# Side-chain replacements in a minibinder against a Prevotellaceae HAD superfamily hydrolase

The target is a HAD superfamily hydrolase from Prevotellaceae.

Target sequence: MTAKLSFMKDKVVFFDLDDTLYHEVDFLKSAYREIASFIETNYHLQGIYAEMMGYWQASENVFQCLLASHSLHDLTIQDLLLHYRAHVPQITLSIETQHTLEHLHAKGIRMGLITDGRTLTQQNKIAALGIKKYFEEQDIYISEAFGSEKTEGKSFQDVQQRYGENSEIFYVGDNPKKDFAWPNALGWITICLLDDGQNIHSQQFNVDESCLPQYKIHHIEDLCKLIDENSFD

Starting binder sequence: SVEAYLALPVEEQYRILLAMYERYAASGDDSEIKSFAWQLSDQQQAEVGRYIERNGLMKDPDSRGLFEFLADFDGSLPAHFRRN

The predicted pose of the binder on its target:
């Protein structure tokens, strides 16, 4: 089949946030450092961060283990979860990711986010990473604020309504279980950033064919070549 | 309404959320409780979770289920938290 694609279509790239633009384990470590500092100060303990990381690495329920191992008067699992979600994270954008976003921005490529999570949590990540400047407010979809998760498809459909007739739309994510089925169905170009060993959630490709990405990349910088190679004269 | 719910003492808030959870547990349909939970802040959800923890209600299977649902109904926490 010979299909002629439209020349001069604008390109729009939507990103997942966690384990795509930064390693989510860094958010977890940031939260654990703050929780550990709080516990050490208020309960006169030491070594709490290393203990929490030990539980994490052993695949234990970290907060449950922590509360079972110490007499932490009046502290509950809900208090720890609230702290985890609300803390202002000490996380940074890698040079590789910063270079990639700058490259796309310099080429005039519009960028957005579609991310599942709590509004405050994801807003704090975006601020700490210093990436807000790359996105228009209307192009940031956080599932709690938007009212729908990626698997329900409404965020992808909203982007399609706004950009679909005039743009070639890319989605870059890390999780075939939830990231690619909807953008595939909408005719977007889907790209999976392969796990370099740091992903918090297991990256699995034993999924339905409709959930598989069209492209797999090892490094976020490879996105630049992929987007450039999909240009048509 | 969420406004009416927020005006109630935490014990009554717990009863309302528990009733929604029990309907979910019986039907397999989480749309009612999930839609309502999304209208609550993290702090407002945590108040009911703390009530469950502090009043010995974690031993009741439905209250434990409600606690776990409120903790991660959107799947945003690391996987090993979800096993609780």
């Amino acid at each position: 089949m010979t299909a002629k694609l439209s020349f001069m279509k604008d390109k729009v790239v939507f990103f997942d946030l966690d384990d795509t633009l930064y390693h989510e384990v860094d958010f977890l470590k940031s939260a654990y450092r703050e929780i550990a500092s709080f516990i050490e100060t208020n309960y006169h303990l030491q070594g709490i961060y290393a203990e929490m990381m030990g539980y994490w690495q052993a695949s234990e329920n970290v907060f449950q283990c922590l509360l079972a191992s110490h007499s932490l008067h009046d502290l509950t699992i809900q208090d720890l979860l609230l702290h985890y979600r609300a803390h202002v994270p000490q996380i940074t954008l890698s040079i590789e990711t910063q270079h990639t976003l700058e490259h796309l921005h310099a080429k005039g490529i519009r960028m957005g986010l579609i991310t599942d999570g709590r509004t405050l949590t994801q807003q704090n990540k975006i601020a700490a990473l210093g990436i807000k400047k790359y996105f228009e407010e209307q192009d940031i979809y956080i599932s709690e604020a938007f009212g729908s998760e990626k698997t329900e498809g409404k965020s992808f459909q909203d982007v399609q309504q706004r950009y679909g007739e005039n743009s070639e739309i890319f989605y870059v994510g890390d999780n075939p279980k939830k990231d690619f089925a909807w953008p595939n169905a909408l005719g977007w170009i889907t790209i999976c950033l392969l796990d370099d060993g740091q992903n918090i959630h297991s990256q699995q490709f034993n999924v339905d064919e409709s959930c598989l990405p069209q492209y797999k990349i090892h490094h976020i910088e490879d996105l630049c070549k992929l987007i450039d190679e999909n240009s048509f004269d | 309404s969420v406004e009416a719910y927020l005006a109630l003492p935490v014990e009554e808030q717990y009863r309302i959320l528990l009733a929604m959870y029990e309907r979910y547990a019986a039907s397999g349909d989480d749309s009612e409780i999930k839609s309502f939970a999304w209208q609550l802040s993290d702090q407002q959800q945590a108040e009911v979770g703390r009530y469950i923890e502090r009043n010995g209600l974690m031993k009741d299977p439905d209250s434990r289920g409600l606690f776990e649902f409120l903790a991660d109904f959107d799947g945003s926490l690391p996987a090993h938290f979800r096993r609780n």

All structures and binding outcomes here are computed predictions, and none comes from an experiment.

1. The starting binder is the first template, meaning the best design so far. Its E53, in helix 4, rests against target T76 and I77 and hydrogen-bonds to the backbone of I77 and Q78. Its loop residue L77 lies against target Y84 and R85. True or false: E53->A with L77->I changes binding very little? False; predicted binding deteriorates sharply, and the template stays. No reliable complex emerges. Alanine cannot make glutamate's hydrogen bonds, a plausible cause, though L77->I may contribute.

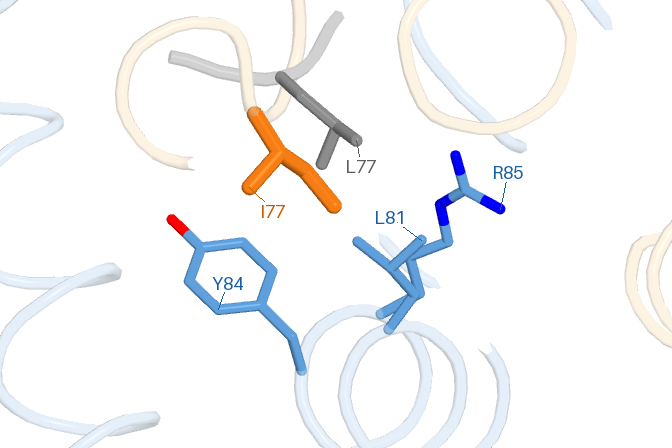
L77->I near target L81, Y84 and R85, with the old side chain gray, the new one orange and target residues blue. These views use one predicted model apiece and draw its polar contacts as dashes; the text goes by what most predictions agree on, which may be fewer bonds.

2. This round pairs E53->V, at the same hydrogen-bonding position, with N84->Y at the binder's C-terminus, which has no lasting target contact. Should this be considered a gain-of-binding variant? No, it is predicted to lose much of its binding, and its placement is uncertain. Valine also lacks a hydrogen-bond acceptor in its side chain, so suspicion again falls on the missing glutamate.

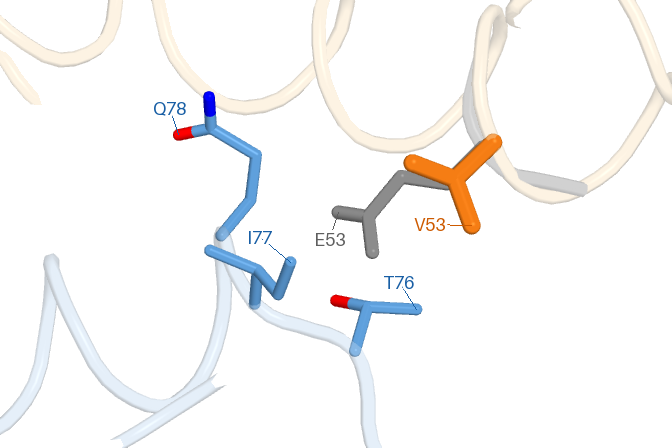
E53->V, superimposed on the template's pose, with target T76, I77 and Q78.

3. Binder W38, in helix 3, leans on target E144. Binder R50, in helix 4, touches target Q78 and pairs with D79, while the binder's loop residue H80 meets target W56 and V62. Which binds more tightly, the template or a variant with W38->R, R50->E and H80->Y? Neither; they look equivalent in the prediction, so the template stays. R38 forms salt bridges with target E149 and E152, E50 faces the like charge of target D79, and Y80 lies against target F63, I77 and L81. Favorable and unfavorable charge changes may cancel.

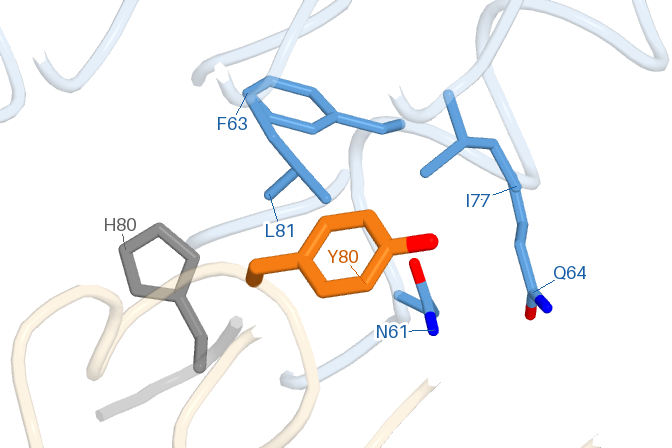
H80->Y, with the old binder superimposed on the new pose, near target F63, I77 and L81.

4. W38->R again replaces the tryptophan beside target E144, now with S76->T, at a loop serine that only grazes target E24, G117 and R118. Does this pair make the binder bind better? Yes, predicted binding goes up, and both replacements enter the template. R38 bridges to target E149 and E152 and hydrogen-bonds to the G147 backbone, while binder T76 settles against target D116 and G117. A cation probably suits this acidic patch, and threonine's extra methyl may improve the fit, but neither replacement is tested alone.

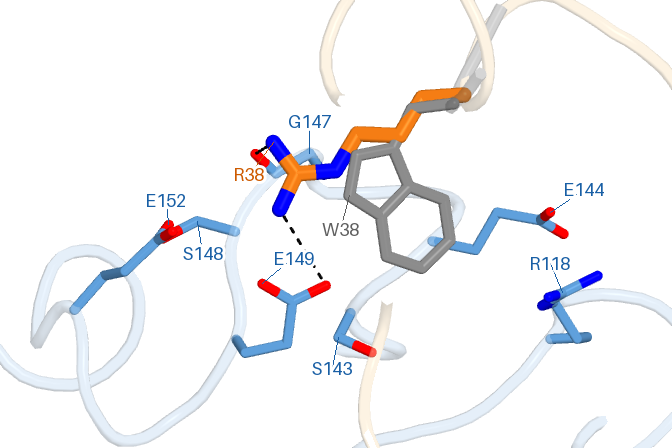
W38->R among target E144, G147, E149 and E152.

5. Binder R50 now touches target T76 and Q78 and pairs with D79. In the binder's loop, L77 meets target Y84 and R85, and F81 nestles against target Y32, F63 and Y84, with a backbone hydrogen bond to N61. True or false: R50->L, L77->V and F81->A together make little difference? False; computed binding falls steeply, with no dependable bound arrangement. Removing a salt bridge while shrinking two hydrophobic side chains may cost too much at once.

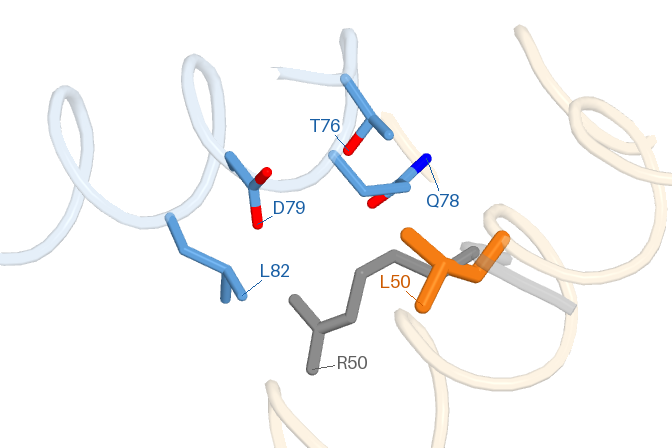
R50->L beside target T76, Q78, D79 and L82.

6. Binder R38 pairs with target E149 and E152, binder A71 in helix 5 makes a backbone hydrogen bond to target R85, and the binder's loop residue D74 pairs with target R118. Should R38->N, A71->D and D74->K count as a gain of binding? No, the predicted loss is large, and the binder finds no clear position. Asparagine gives up a useful charge and lysine could repel target R118, either of which might be responsible.

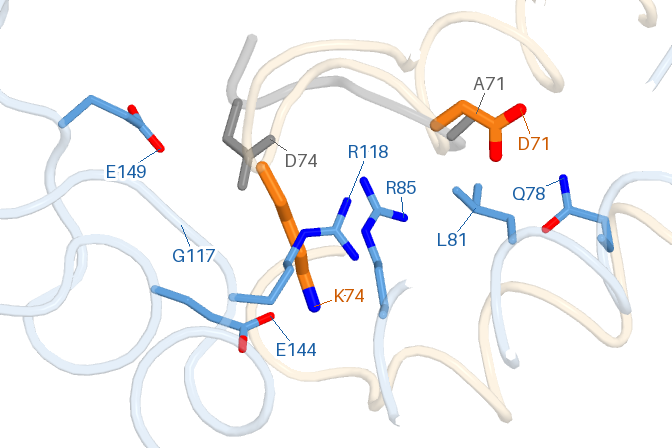
D74->K and A71->D, overlaid on the template's pose, with target L81, R85, R118 and E149.

7. Binder K34, in helix 3, forms salt bridges with target E149 and E152. Binder E53 holds the target backbone at I77 and Q78, and binder H80 touches target W56. Compare the template with a variant carrying K34->H, E53->D and H80->Y: which binds more tightly? The template, by a wide predicted margin. The variant cannot be placed reliably. Since H80->Y is tolerated in round 3, the mostly uncharged H34 and the shorter D53 are likelier causes.

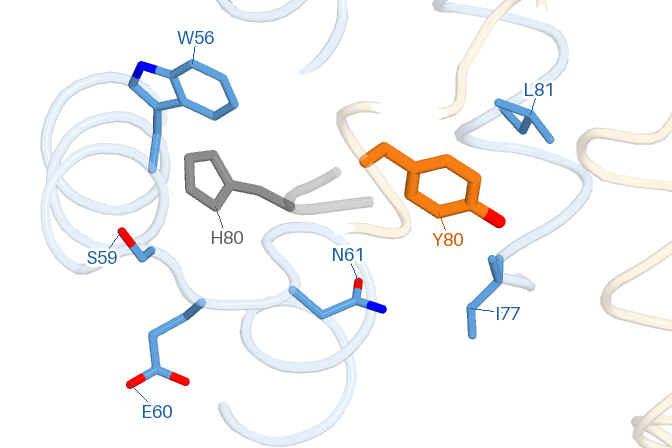
H80->Y, overlaid on the template's pose, near target W56, N61, I77 and L81.

8. Binder A71 bonds through its backbone to target R85, while the binder's loop residue R82 has no regular partner. Does A71->D with R82->G improve binding? No, it is predicted to bind far worse. D71 adds a salt bridge to target R85 and touches L81, but binder T76, H80 and F81 lose their contacts with target G117, W56 and F63, respectively. Either the new charge or the flexible glycine may unsettle the loop.

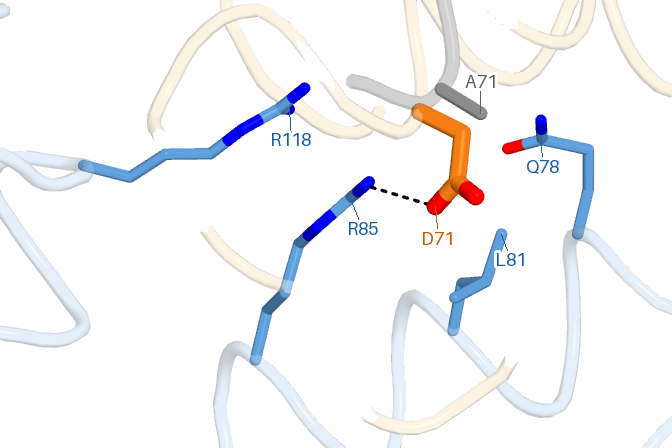
A71->D with target Q78, L81, R85 and R118.

9. Binder R38 engages target G147, E149 and E152, and the binder's loop residue G75 just brushes target K178. Is R38->H with G75->D a gain-of-binding variant? No, modelled binding drops heavily. H38 keeps no stable contact, although D75 forms a salt bridge with target K178. Histidine probably lacks the reach and charge for the acidic patch, and giving up glycine may also strain the loop.

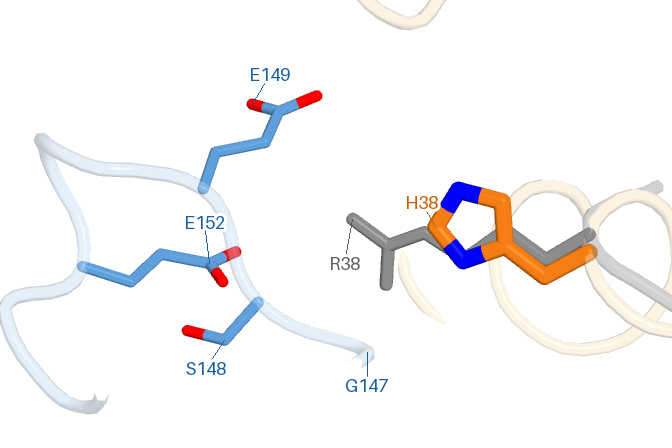
R38->H beside target G147, S148, E149 and E152.

10. K34->Q replaces the lysine paired with target E149 and E152, and N84->H changes the binder's unengaged last residue. Which binds more tightly, variant or template? The template is expected to, by far. Neither new side chain holds on to the target. Because binder position 84 is free both before and after, the lost lysine salt bridges are the likelier explanation.

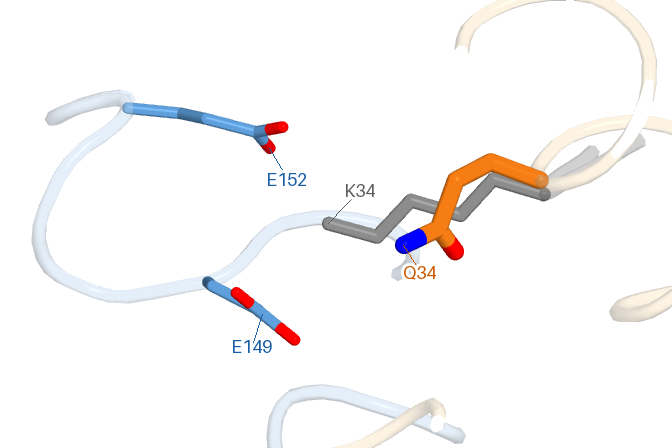
K34->Q with target E149 and E152.

11. Binder A46, in helix 4, touches target L82, and binder L77 lies against target Y84 and R85. Do A46->V and L77->Y strengthen binding? No, predicted binding is weaker. V46 adds a contact with target Q78, and Y77 meets target L81 and Y84. Meanwhile binder R50, H80 and F81 slip off target T76, W56 and F63, respectively. The extra bulk may push neighboring parts of the interface apart.

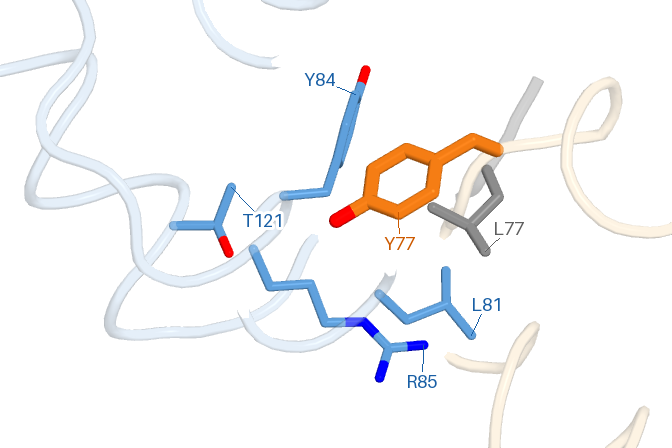
L77->Y among target L81, Y84, R85 and T121.

12. Binder A46 sits against target L82, while binder L70 (helix 5) and G75 only skim target R118 and K178, respectively. Do A46->Y, L70->D and G75->E make a better binder? No, computed binding is much poorer, and no trustworthy complex is available to explain it. Tyrosine may be too large for alanine's space, and aspartate may destabilize helix 5.

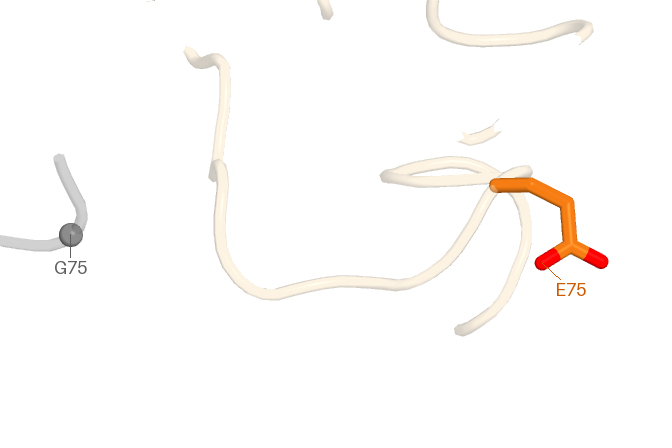
G75->E, superimposed on the template's pose, with no target residue near enough to draw.

13. Binder A71 has its backbone bond to target R85, and binder H80 rests on target W56. True or false: A71->Q with H80->W leaves binding nearly unchanged? False; predicted binding deteriorates. Yet Q71 hydrogen-bonds to target Q78, R85 and R118, and W80 lies among target L28, Y32, W56, V62, F63 and Y84. Binder A46 and R83 also gain contacts, while binder R50 leaves target T76 and binder F67 leaves target Q78. The contacts do not readily explain the decline.

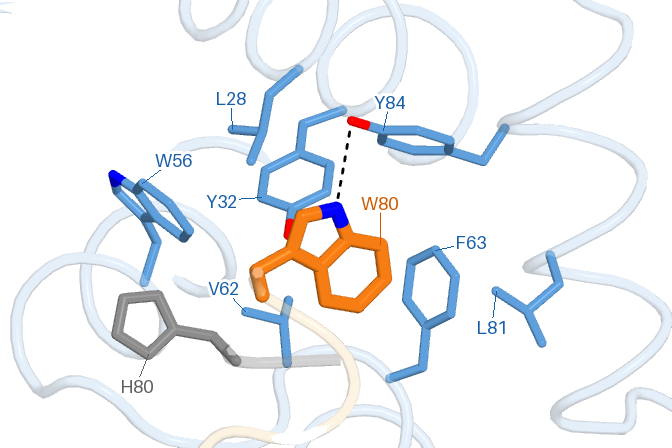
H80->W among target L28, Y32, W56, V62, F63 and Y84.

14. In the binder's loop, F73 leans on target R118, L77 meets target Y84 and R85, and R82 has no lasting partner. Should F73->L, L77->M and R82->M be considered a gain of binding? Yes, the variant gains predicted binding, and all three join the template. L73 only grazes target R118, neither methionine makes a persistent contact, and binder A46 now reaches target Q78. These contacts hardly account for the gain; perhaps the loop sits more comfortably as a whole.

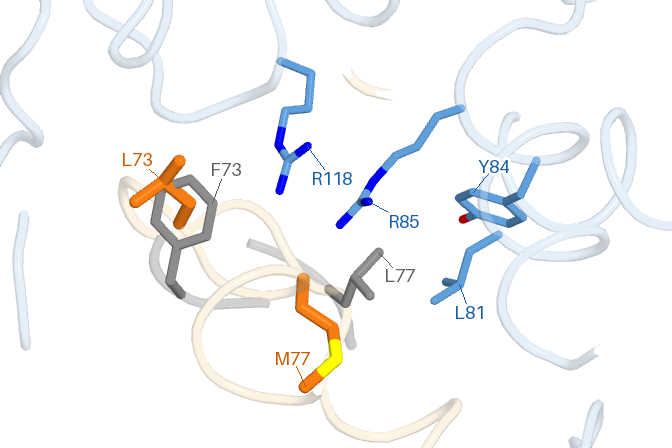
L77->M and F73->L with target L81, Y84, R85 and R118.

15. Binder E53 still bonds to the backbone of target I77 and Q78. Binder F67, in helix 5, touches target I77, and the binder's loop residue R83 brushes target N61. Which binds more tightly, the template or a variant with E53->R, F67->Y and R83->P? The prediction strongly favors the template and leaves the variant's position unresolved. Arginine cannot take over glutamate's role as an acceptor, though the added hydroxyl or rigid proline could also hurt.

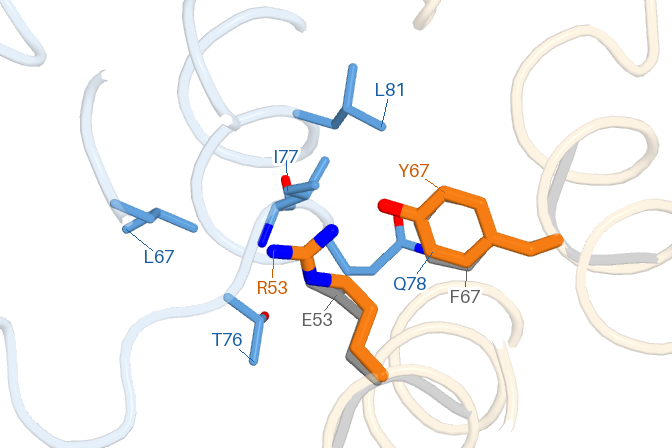
E53->R and F67->Y, overlaid on the template's pose, near target T76, I77, Q78 and L81.

16. Binder D74 now lies against target S143 and E144, near E149, with a backbone hydrogen bond to S143. Binder E53 keeps its hold on the target backbone. Does E53->D with D74->F help binding? No, it is predicted to bind much worse, with no well-defined complex. Aspartate keeps the charge but may fall short of that backbone, and phenylalanine may be ill suited to such polar surroundings.

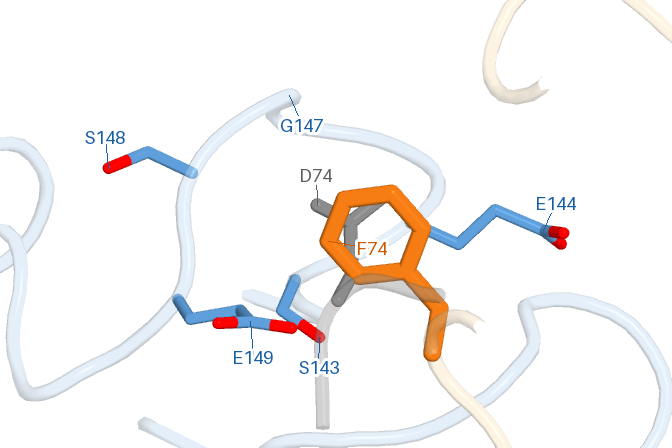
D74->F near target S143, E144, G147 and E149.

17. E53->F again alters the glutamate at target I77 and Q78, R83->Q changes a residue lightly touching target N61, and N84->R replaces one that now rests on target S59 and hydrogen-bonds to E60. True or false: these replacements change binding very little? False; modelled binding deteriorates greatly, and no credible placement emerges. Loss of the glutamate's hydrogen bonds is again a likely cause, although the altered tail may share the blame.

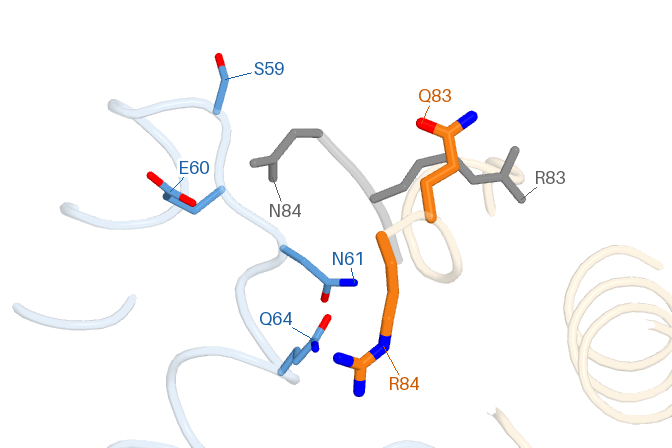
N84->R and R83->Q, superimposed on the template's pose, with target S59, E60, N61 and Q64.

The best design overall is the template from round 14. It carries W38->R, F73->L, S76->T, L77->M and R82->M, and is predicted to bind far better than the starting binder, with a well-defined interface.

Its sequence: SVEAYLALPVEEQYRILLAMYERYAASGDDSEIKSFARQLSDQQQAEVGRYIERNGLMKDPDSRGLFEFLADLDGTMPAHFMRN

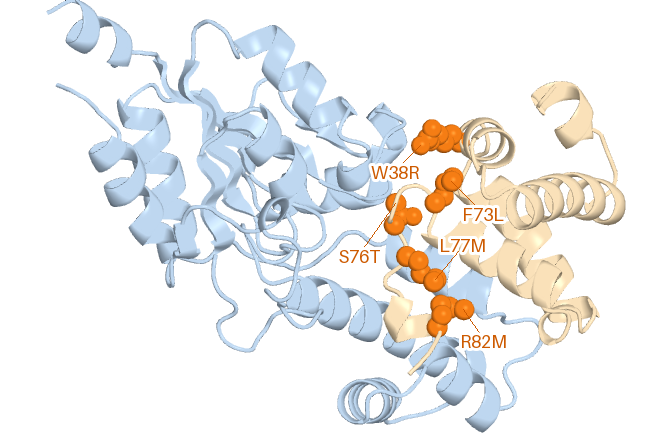
The whole final complex, with the target pale blue, the binder pale orange and side chains that differ from the start as orange spheres.

The predictions favor long, positively charged side chains at binder positions 34 and 38, facing target E149 and E152. They also favor glutamate at binder position 53, reaching the backbone of target I77 and Q78, where it probably caps the start of a helix. Every variant that replaces it fares far worse, even with aspartate, although each carries other changes too. The best design supports these anchors with binder R50 paired with target D79, a small A46 against target Q78 and L82, and an aromatic F67 against target I77. Its polar D42, Q45 and T76 all engage target R118.

The predictions discourage combinations that remove those positive charges or enlarge binder A46 or A71. Leucine at binder position 73 and methionines at 77 and 82 are favored as a set despite making little contact. Added contacts alone are a poor reason to keep a replacement: variants with a new salt bridge at binder position 71 or 75, or a well-surrounded tryptophan at 80, give up contacts elsewhere and lose predicted binding.